Designing a minibinder against cytidylate kinase

The target is cytidylate kinase from Cyclonatronum: MISKLTPKNTRSIADYVKEIKETNRLRSGSTLDHPFPTITISREFGCGGYPLAEELVKRLSTKDQKWLLYSRELILDIAKETDLNLELFNESAKSGGSKLFQDLQELLGVAPSDFTRYKLLAQNVRIIGDQGNAVILGAGASILAQKETHFFNVRITGSFNFRVSRVARKLGISRYEAEKMVAEKTDERLEFIQSFSKHDISDPGLYHMVLRNDHFETEHMADLIIEGMKKMNLI

The starting binder has 84 residues: SKEFSPELMAYLFDVVLIIDLGDFVVNNLPIDEKKRKQVKKLVKKYFEPAKKDFLKLAKKEGFDAEKYEKELDEEFEYGLRPRQ

Predicted starting complex, target first:
Amino acid sequence: MISKLTPKNTRSIADYVKEIKETNRLRSGSTLDHPFPTITISREFGCGGYPLAEELVKRLSTKDQKWLLYSRELILDIAKETDLNLELFNESAKSGGSKLFQDLQELLGVAPSDFTRYKLLAQNVRIIGDQGNAVILGAGASILAQKETHFFNVRITGSFNFRVSRVARKLGISRYEAEKMVAEKTDERLEFIQSFSKHDISDPGLYHMVLRNDHFETEHMADLIIEGMKKMNLI
Amino acid sequence: SKEFSPELMAYLFDVVLIIDLGDFVVNNLPIDEKKRKQVKKLVKKYFEPAKKDFLKLAKKEGFDAEKYEKELDEEFEYGLRPRQ
Repeated sequence: MISKLTPKNTRSIADYVKEIKETNRLRSGSTLDHPFPTITISREFGCGGYPLAEELVKRLSTKDQKWLLYSRELILDIAKETDLNLELFNESAKSGGSKLFQDLQELLGVAPSDFTRYKLLAQNVRIIGDQGNAVILGAGASILAQKETHFFNVRITGSFNFRVSRVARKLGISRYEAEKMVAEKTDERLEFIQSFSKHDISDPGLYHMVLRNDHFETEHMADLIIEGMKKMNLI
Repeated sequence: SKEFSPELMAYLFDVVLIIDLGDFVVNNLPIDEKKRKQVKKLVKKYFEPAKKDFLKLAKKEGFDAEKYEKELDEEFEYGLRPRQ
């Protein structure tokens, strides 16, 4: 009967702003009465990030509440499907927002394509966190979640030798090849995140918990994370 | 119960985009207080002219521009408020 666009008494600017923000997916708040928790996992390259994330999803899922694993690639795929094209918005006769977008990139000191990608990641990390019951692996989500109280942020680390040995074994490559890969992938990951943020991704202050993967098996790390979340009343 | 014309809505979209970009940077990027102040100043540089253009057209179309100015100023301050 009533369309989703049925006008109510909408002459208030606040009503129009709210409607526009909802249409443009630029909402700043959650509509949930009781927000559910989200886990972020940052890992040094070569650590067992996927095994840990999968174990957490398995342990935390119930018949009534399913937990989902989100990776950087999945978040970007979701963003691509659900992103309102800024090009359509910029086709309006007004350009203040478009010029601001450009000036913000210059102020922040980032390349235009990296700014757009970071914005999409940040927006979708927030959307995922508003839904909750999620494990987000990588994508700088721990940094993106710093101002949120329903996130539990974890970093896993390991010695260089542990990470090299794990990569060599997993990929079936020589130790020499694994050493190069670990070094290159570590630098690439830091470069992307550091280009947007002055946060050092290795700073333990960014995380609720930092765990040594070379000292703890996946199941034990999951035990510790779940206990930490219980102590914070997140679960 | 009077609706905004499509042209007036286009001006409002620009004002809202300006606010939401500022909100995004302040509330989703890990920037320090100095950078946050620079962002707010830059956003205001674009907000004020866009607000003025919207209000001018709103008044021409018979809307209460003084009421809308107050509401837009409130939206700007709220949007650029850091969460926590």

The binder's first two helices meet a largely hydrophobic target surface that includes Leu100, Phe101, Leu104, Leu107 and Phe115. Target Ile13, Tyr16 and Val17 form another patch, while Lys94, Gly96 and Arg126 offer hydrogen bonds. All structures here are computed, and every verdict on binding comes from a predicted score for the interface, not from measurement. Mutations always refer to the binder, and each variant is built on and compared with the baseline, the best design so far.

Variant 1. Problem: What happens with F24E in helix 1 and P30W in the following loop? Solution: The variant scores below the baseline. Binder Phe24 lay against target Phe115, Lys119 and Ala122, and binder Pro30 against target Ser197 and His199. No reliable pose emerges, but putting a charge in place of a packed ring is a plausible cost.

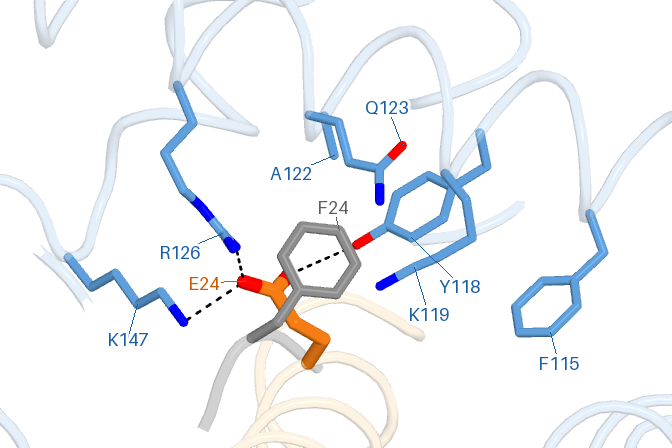
F24E near target Phe115, Lys119 and Ala122, with the old side chain gray, the new one orange and target residues blue. Here and below, any dashes link polar atoms that lie close in one sampled model; the text counts only contacts that most of the models share.

Variant 2. Problem: How do F54Y in helix 2 and E71D in helix 3 fare? Solution: They are predicted to be tolerated, with no real gain. The pose shifts, and both positions leave target Ile13 to graze the target's N-terminus. Binder Glu3 gains a salt bridge to target Arg11 while packing on target Tyr16 is lost, so the changes may cancel.

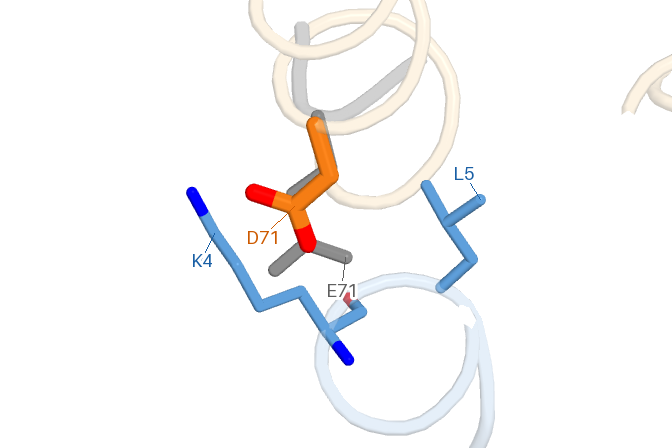
E71D near target Lys4 and Leu5, with the old binder laid onto the new pose.

Variant 3. Problem: Does helix 1 benefit from D14N and V26Y? Solution: This pair underperforms in silico. Binder Asp14 hydrogen-bonded to the backbone of target Gly96 and Gly97, and the backbone of binder Val26 to target Lys147. The new placement is uncertain, though neutral asparagine may suit those glycines less well than a carboxylate.

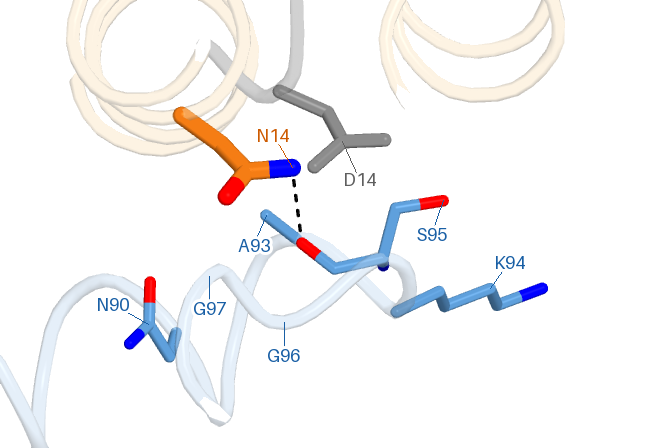
D14N beside target Lys94, Gly96 and Gly97.

Variant 4. Problem: What about K2E at the N-terminus with I18W in helix 1? Solution: The predicted effect is negative, and the binder cannot be placed with confidence. Its Lys2 only brushed target Arg11, whereas its Ile18 fitted against target Gly96 and Leu100. Tryptophan may be too large for that close approach.

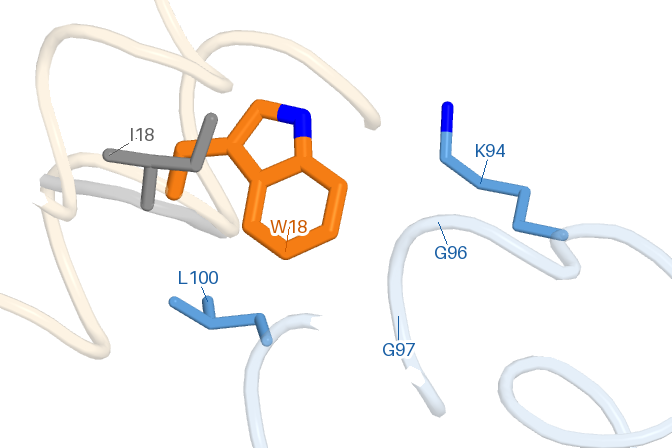
I18W beside target Gly96 and Leu100.

Variant 5. Problem: How does helix 1 take two larger rings, Y11W and F24W? Solution: The result is inferior by the score. Binder Tyr11 packed on and hydrogen-bonded to target Lys94, and binder Phe24 sat against target Phe115. With no dependable model, a lost hydroxyl and crowding are both possible causes.

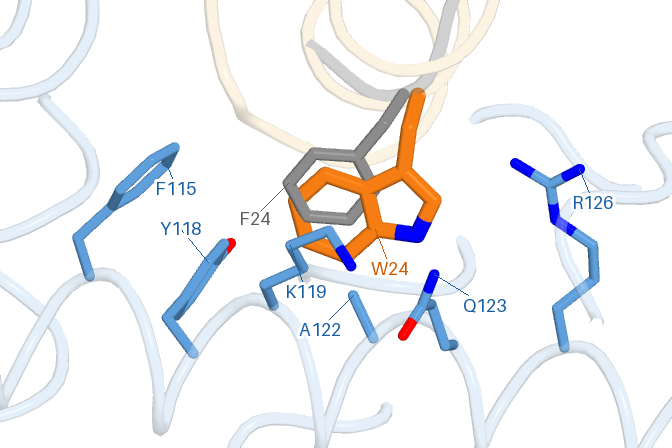
F24W near target Phe115 and Lys119, laid onto the earlier pose.

Variant 6. Problem: What follows from L21F in helix 1 and K35R in helix 2? Solution: Together they are predicted to be damaging. Binder Leu21 nestled among target Gly97, Leu100 and Phe101, and binder Lys35 lay along target Leu107 and Leu108. The pose becomes unreliable, perhaps because a rigid ring fits poorly where leucine sat.

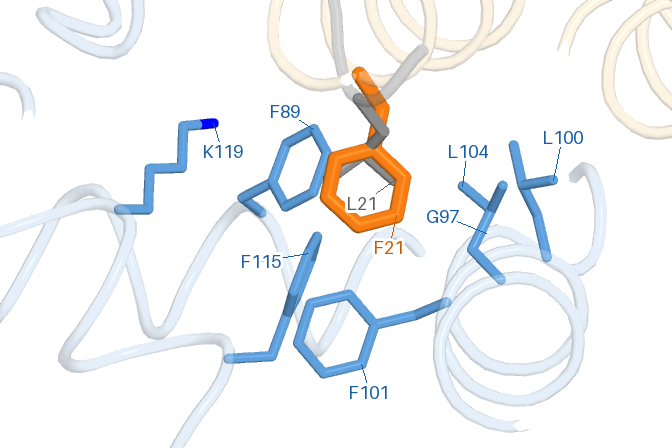
L21F among target Gly97, Leu100 and Phe101.

Variant 7. Problem: Where do D14L and Y46R, one on each of the first two helices, leave the design? Solution: It scores below the baseline, without a trustworthy pose. Leucine cannot make the hydrogen bonds of binder Asp14. Arginine could pair with target Asp103, as binder Tyr46 did, but lacks the ring that covered target Gly96, Lys99 and Leu100.

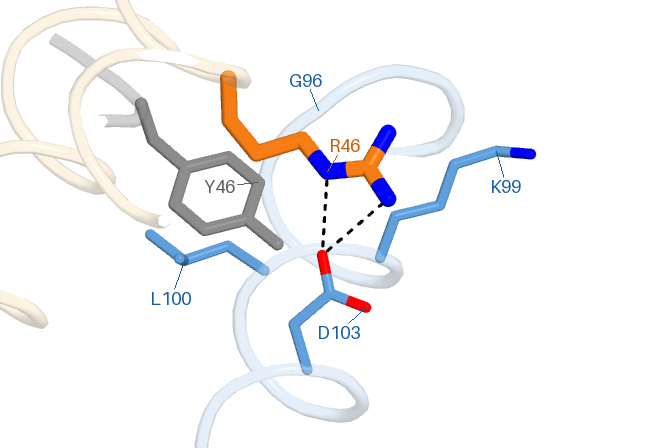
Y46R near target Lys99, Leu100 and Asp103.

Variant 8. Problem: Is the more hydrophobic pair D20L and Y46F an improvement? Solution: It underperforms in silico, and no clear binding mode is found. Binder Asp20 touched target Lys21 and Leu26, so leucine removes an acid beside a lysine. Phenylalanine, meanwhile, drops the hydroxyl that reached target Asp103. Either loss could matter.

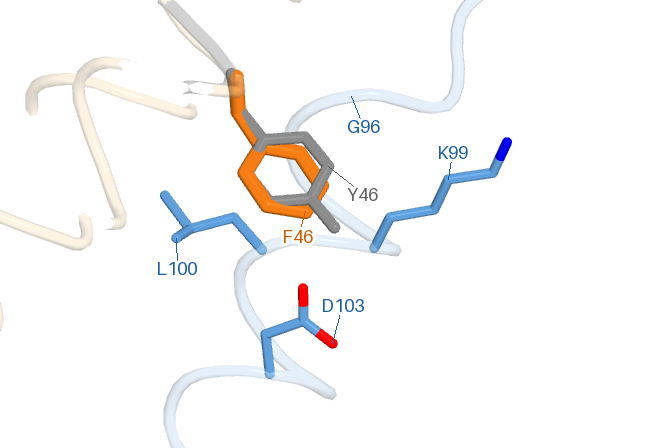
Y46F near target Leu100 and Asp103, laid onto the earlier pose.

Variant 9. Problem: What do V39W and L42F do for helix 2? Solution: Their predicted effect is negative. Binder Val39 met target Leu104, and binder Leu42 met target Leu100, Asp103, Leu104 and Leu107. The model settles on no convincing arrangement; adding both rings may overfill the space between the helices.

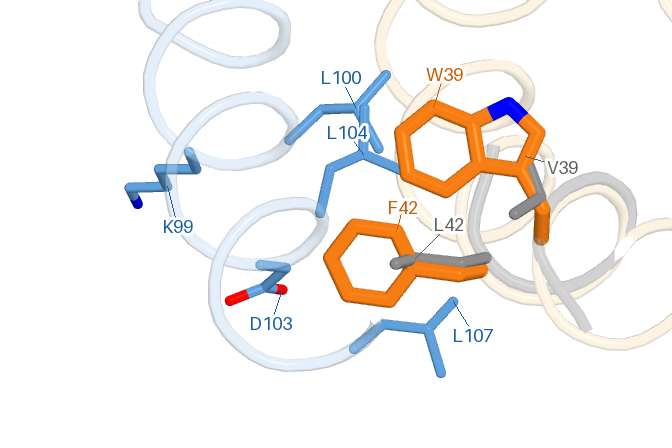
L42F and V39W near target Leu100, Leu104 and Leu107, laid onto the earlier pose.

Variant 10. Problem: How does helix 3 respond to Y68A and E71H? Solution: The score is essentially unchanged. Binder Tyr68 packed on target Ile13, which binder Glu71 only skimmed. In the shifted pose neither replacement keeps a consistent target contact, suggesting that these side chains contribute little.

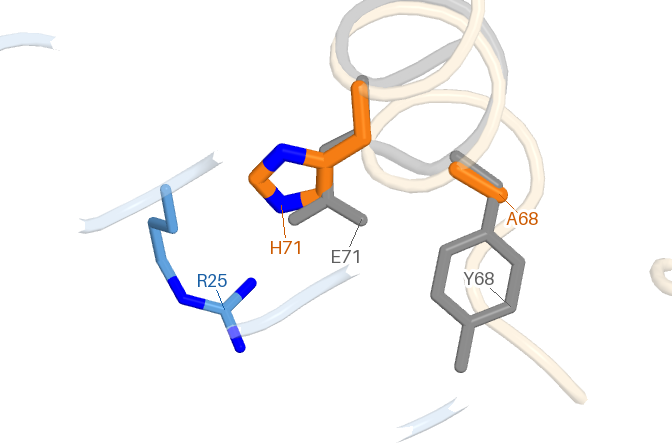
E71H and Y68A with target Arg25, the old binder laid onto the new pose.

Variant 11. Problem: What comes of two loop mutations, K2E and P30F? Solution: The variant outperforms the baseline in silico and replaces it. Where binder Lys2 hardly reached the target, Glu2 forms a salt bridge with target Lys8 and makes backbone hydrogen bonds with target Asn9 and Thr10. Binder Phe30 packs on target Ser197 and Lys198, where proline met Ser197 and His199. Charge pairing and a larger packing surface may both help, although binder Asp14 loses its glycine hydrogen bonds. K2E also appeared in variant 4, so it does not guarantee a gain.

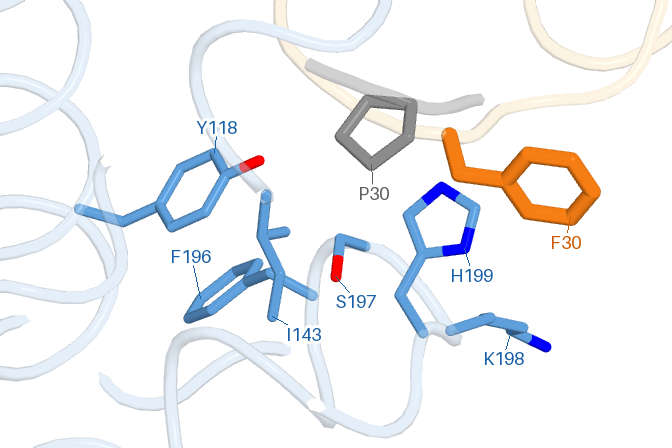
P30F near target Ile143, Ser197, Lys198 and His199.

Variant 12. Problem: How do the helix 2 neighbours Q38K and V39M fare? Solution: They score far above the baseline, and this variant becomes the new one. Binder Lys38 keeps glutamine's contact with target Leu107. Binder Met39 reaches target Leu104, Leu107 and Leu108, whereas valine reached only Leu104. A long, flexible side chain plausibly follows this leucine surface better than short valine or bulky tryptophan. Binder Asp14 also regains its hydrogen bonds, and binder Asp23 forms a salt bridge with target Arg126.

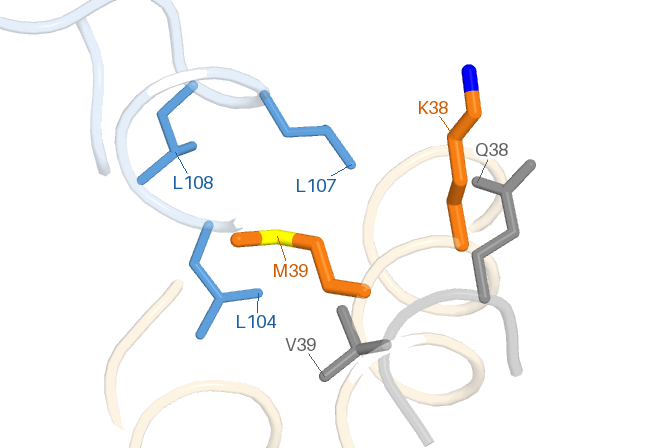
V39M and Q38K against target Leu104, Leu107 and Leu108.

Variant 13. Problem: What if helix 1 carries L17K and L21N? Solution: The variant is far inferior by the score and has no credible pose. Binder Leu17 touched the target only lightly, but binder Leu21 packed on target Leu100, Phe101, Leu104 and Lys119. Polar groups are probably costly to bury here. Together with variant 6, this suggests that both shape and hydrophobicity matter at position 21.

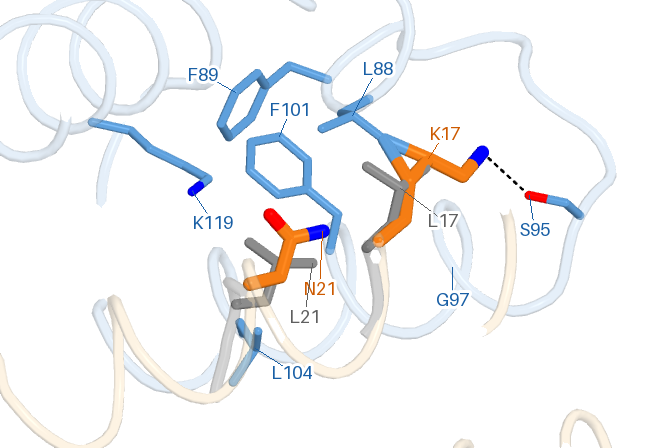
L21N and L17K near target Leu88, Phe101 and Leu104.

Variant 14. Problem: What is the effect of F30V in the loop with L72W in helix 3? Solution: The pair is predicted to be damaging. In the current baseline, binder Phe30 packs on target Ile143, Gln146, Lys147, Ser197 and His199, and its backbone bonds to target Phe196 and Lys198. Valine keeps only the Ile143 contact and adds a backbone hydrogen bond to target Tyr118. Binder Trp72 adds target Val17 to leucine's Ile13 contact, apparently too little to compensate as the pose shifts and binder Glu2 loses contacts.

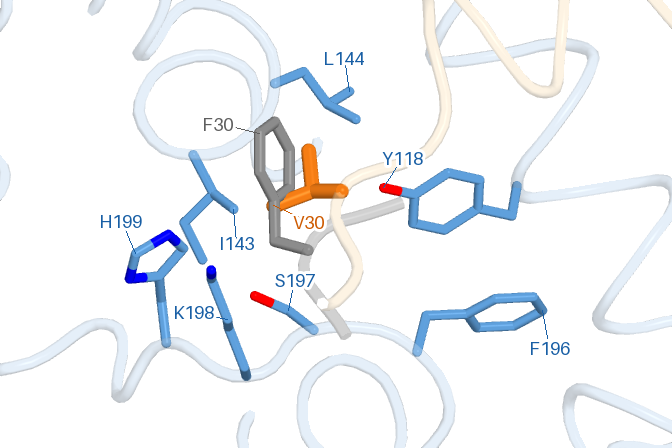
F30V near target Tyr118, Ile143 and Ser197.

Variant 15. Problem: How does the reversion M39V fare alongside the loop mutation D64M? Solution: It underperforms by a wide margin in silico. Binder position 64 touches target Pro7 either way, but Val39 gives up target Leu107 and Leu108. The bonds that binder Asp14 and Asp23 gained in variant 12 vanish too. This points to methionine at position 39, though D64M could share the blame.

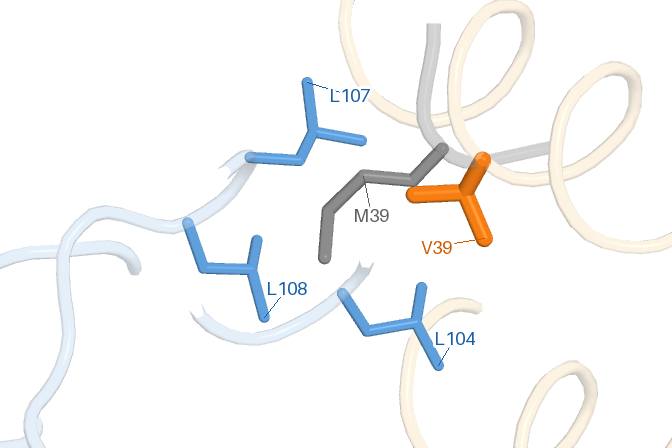
M39V beside target Leu104, Leu107 and Leu108.

Variant 16. Problem: What about M9R in helix 1 with the reversion F30P? Solution: The predicted effect is strongly negative. Binder Met9 packed on target Tyr16 and Ile20, while arginine finds no lasting partner. Binder Pro30 still touches target Ile143 and Ser197 and adds Tyr118 and Phe196, but leaves Gln146, Lys147 and His199. Lost hydrophobic packing at position 9 may matter as much as the lost ring.

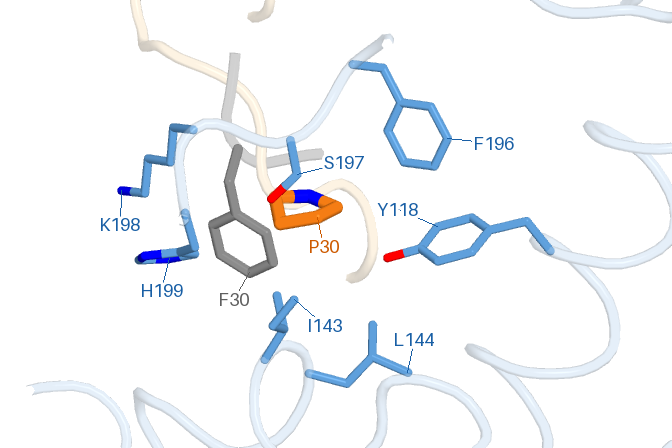
F30P near target Tyr118, Ile143, Phe196 and Ser197.

Variant 17. Problem: How do the polar mutations Y11S and F30Q compare? Solution: The variant scores far below the baseline. Binder Ser11 loses tyrosine's packing on target Lys94, and binder Gln30 retains only target Ser197 as the pose shifts. Neither seems able to replace the broad surface of an aromatic ring.

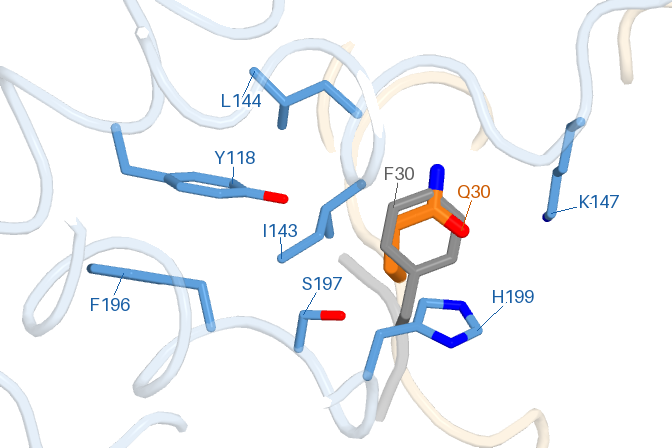
F30Q near target Ile143, Ser197 and His199.

The best design overall is variant 12, which carries K2E, P30F, Q38K and V39M. It scores far above the start, and its predicted interface is confident: SEEFSPELMAYLFDVVLIIDLGDFVVNNLFIDEKKRKKMKKLVKKYFEPAKKDFLKLAKKEGFDAEKYEKELDEEFEYGLRPRQ

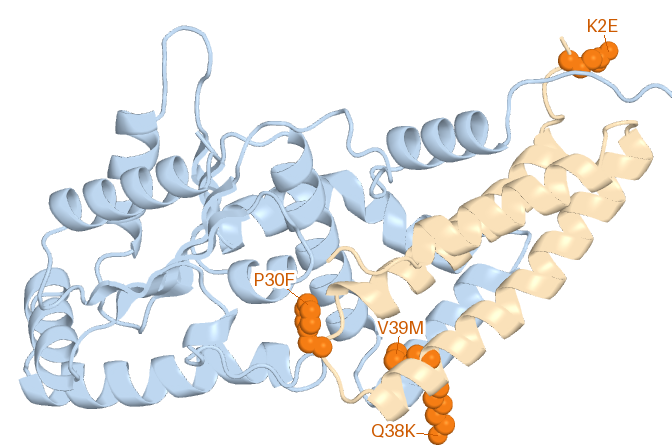
The final complex, with the target pale blue, the binder pale orange and side chains that differ from the start as orange spheres.

What does this target want? The predictions favor a hydrophobic core of well-fitted side chains: methionine at binder position 39 across target Leu104, Leu107 and Leu108, leucine at 21 against target Leu100 and Phe101, and phenylalanine at 24 beside target Phe115. They also favor phenylalanine at binder position 30, between target Ile143 and His199, and keeping binder Met9 and Tyr11.

Around that core, the models favor specific polar partners: binder Asp14 for the backbone of target Gly96 and Gly97, binder Tyr46 for target Asp103, binder Asp23 for target Arg126, and binder Glu2 near target Lys8. Binder positions 54, 68 and 71 look more forgiving.

The predictions discourage larger rings in the core, polar replacements at packed positions, and removal of those hydrogen-bonding groups. Because every variant changes two residues, each single-position preference remains an inference.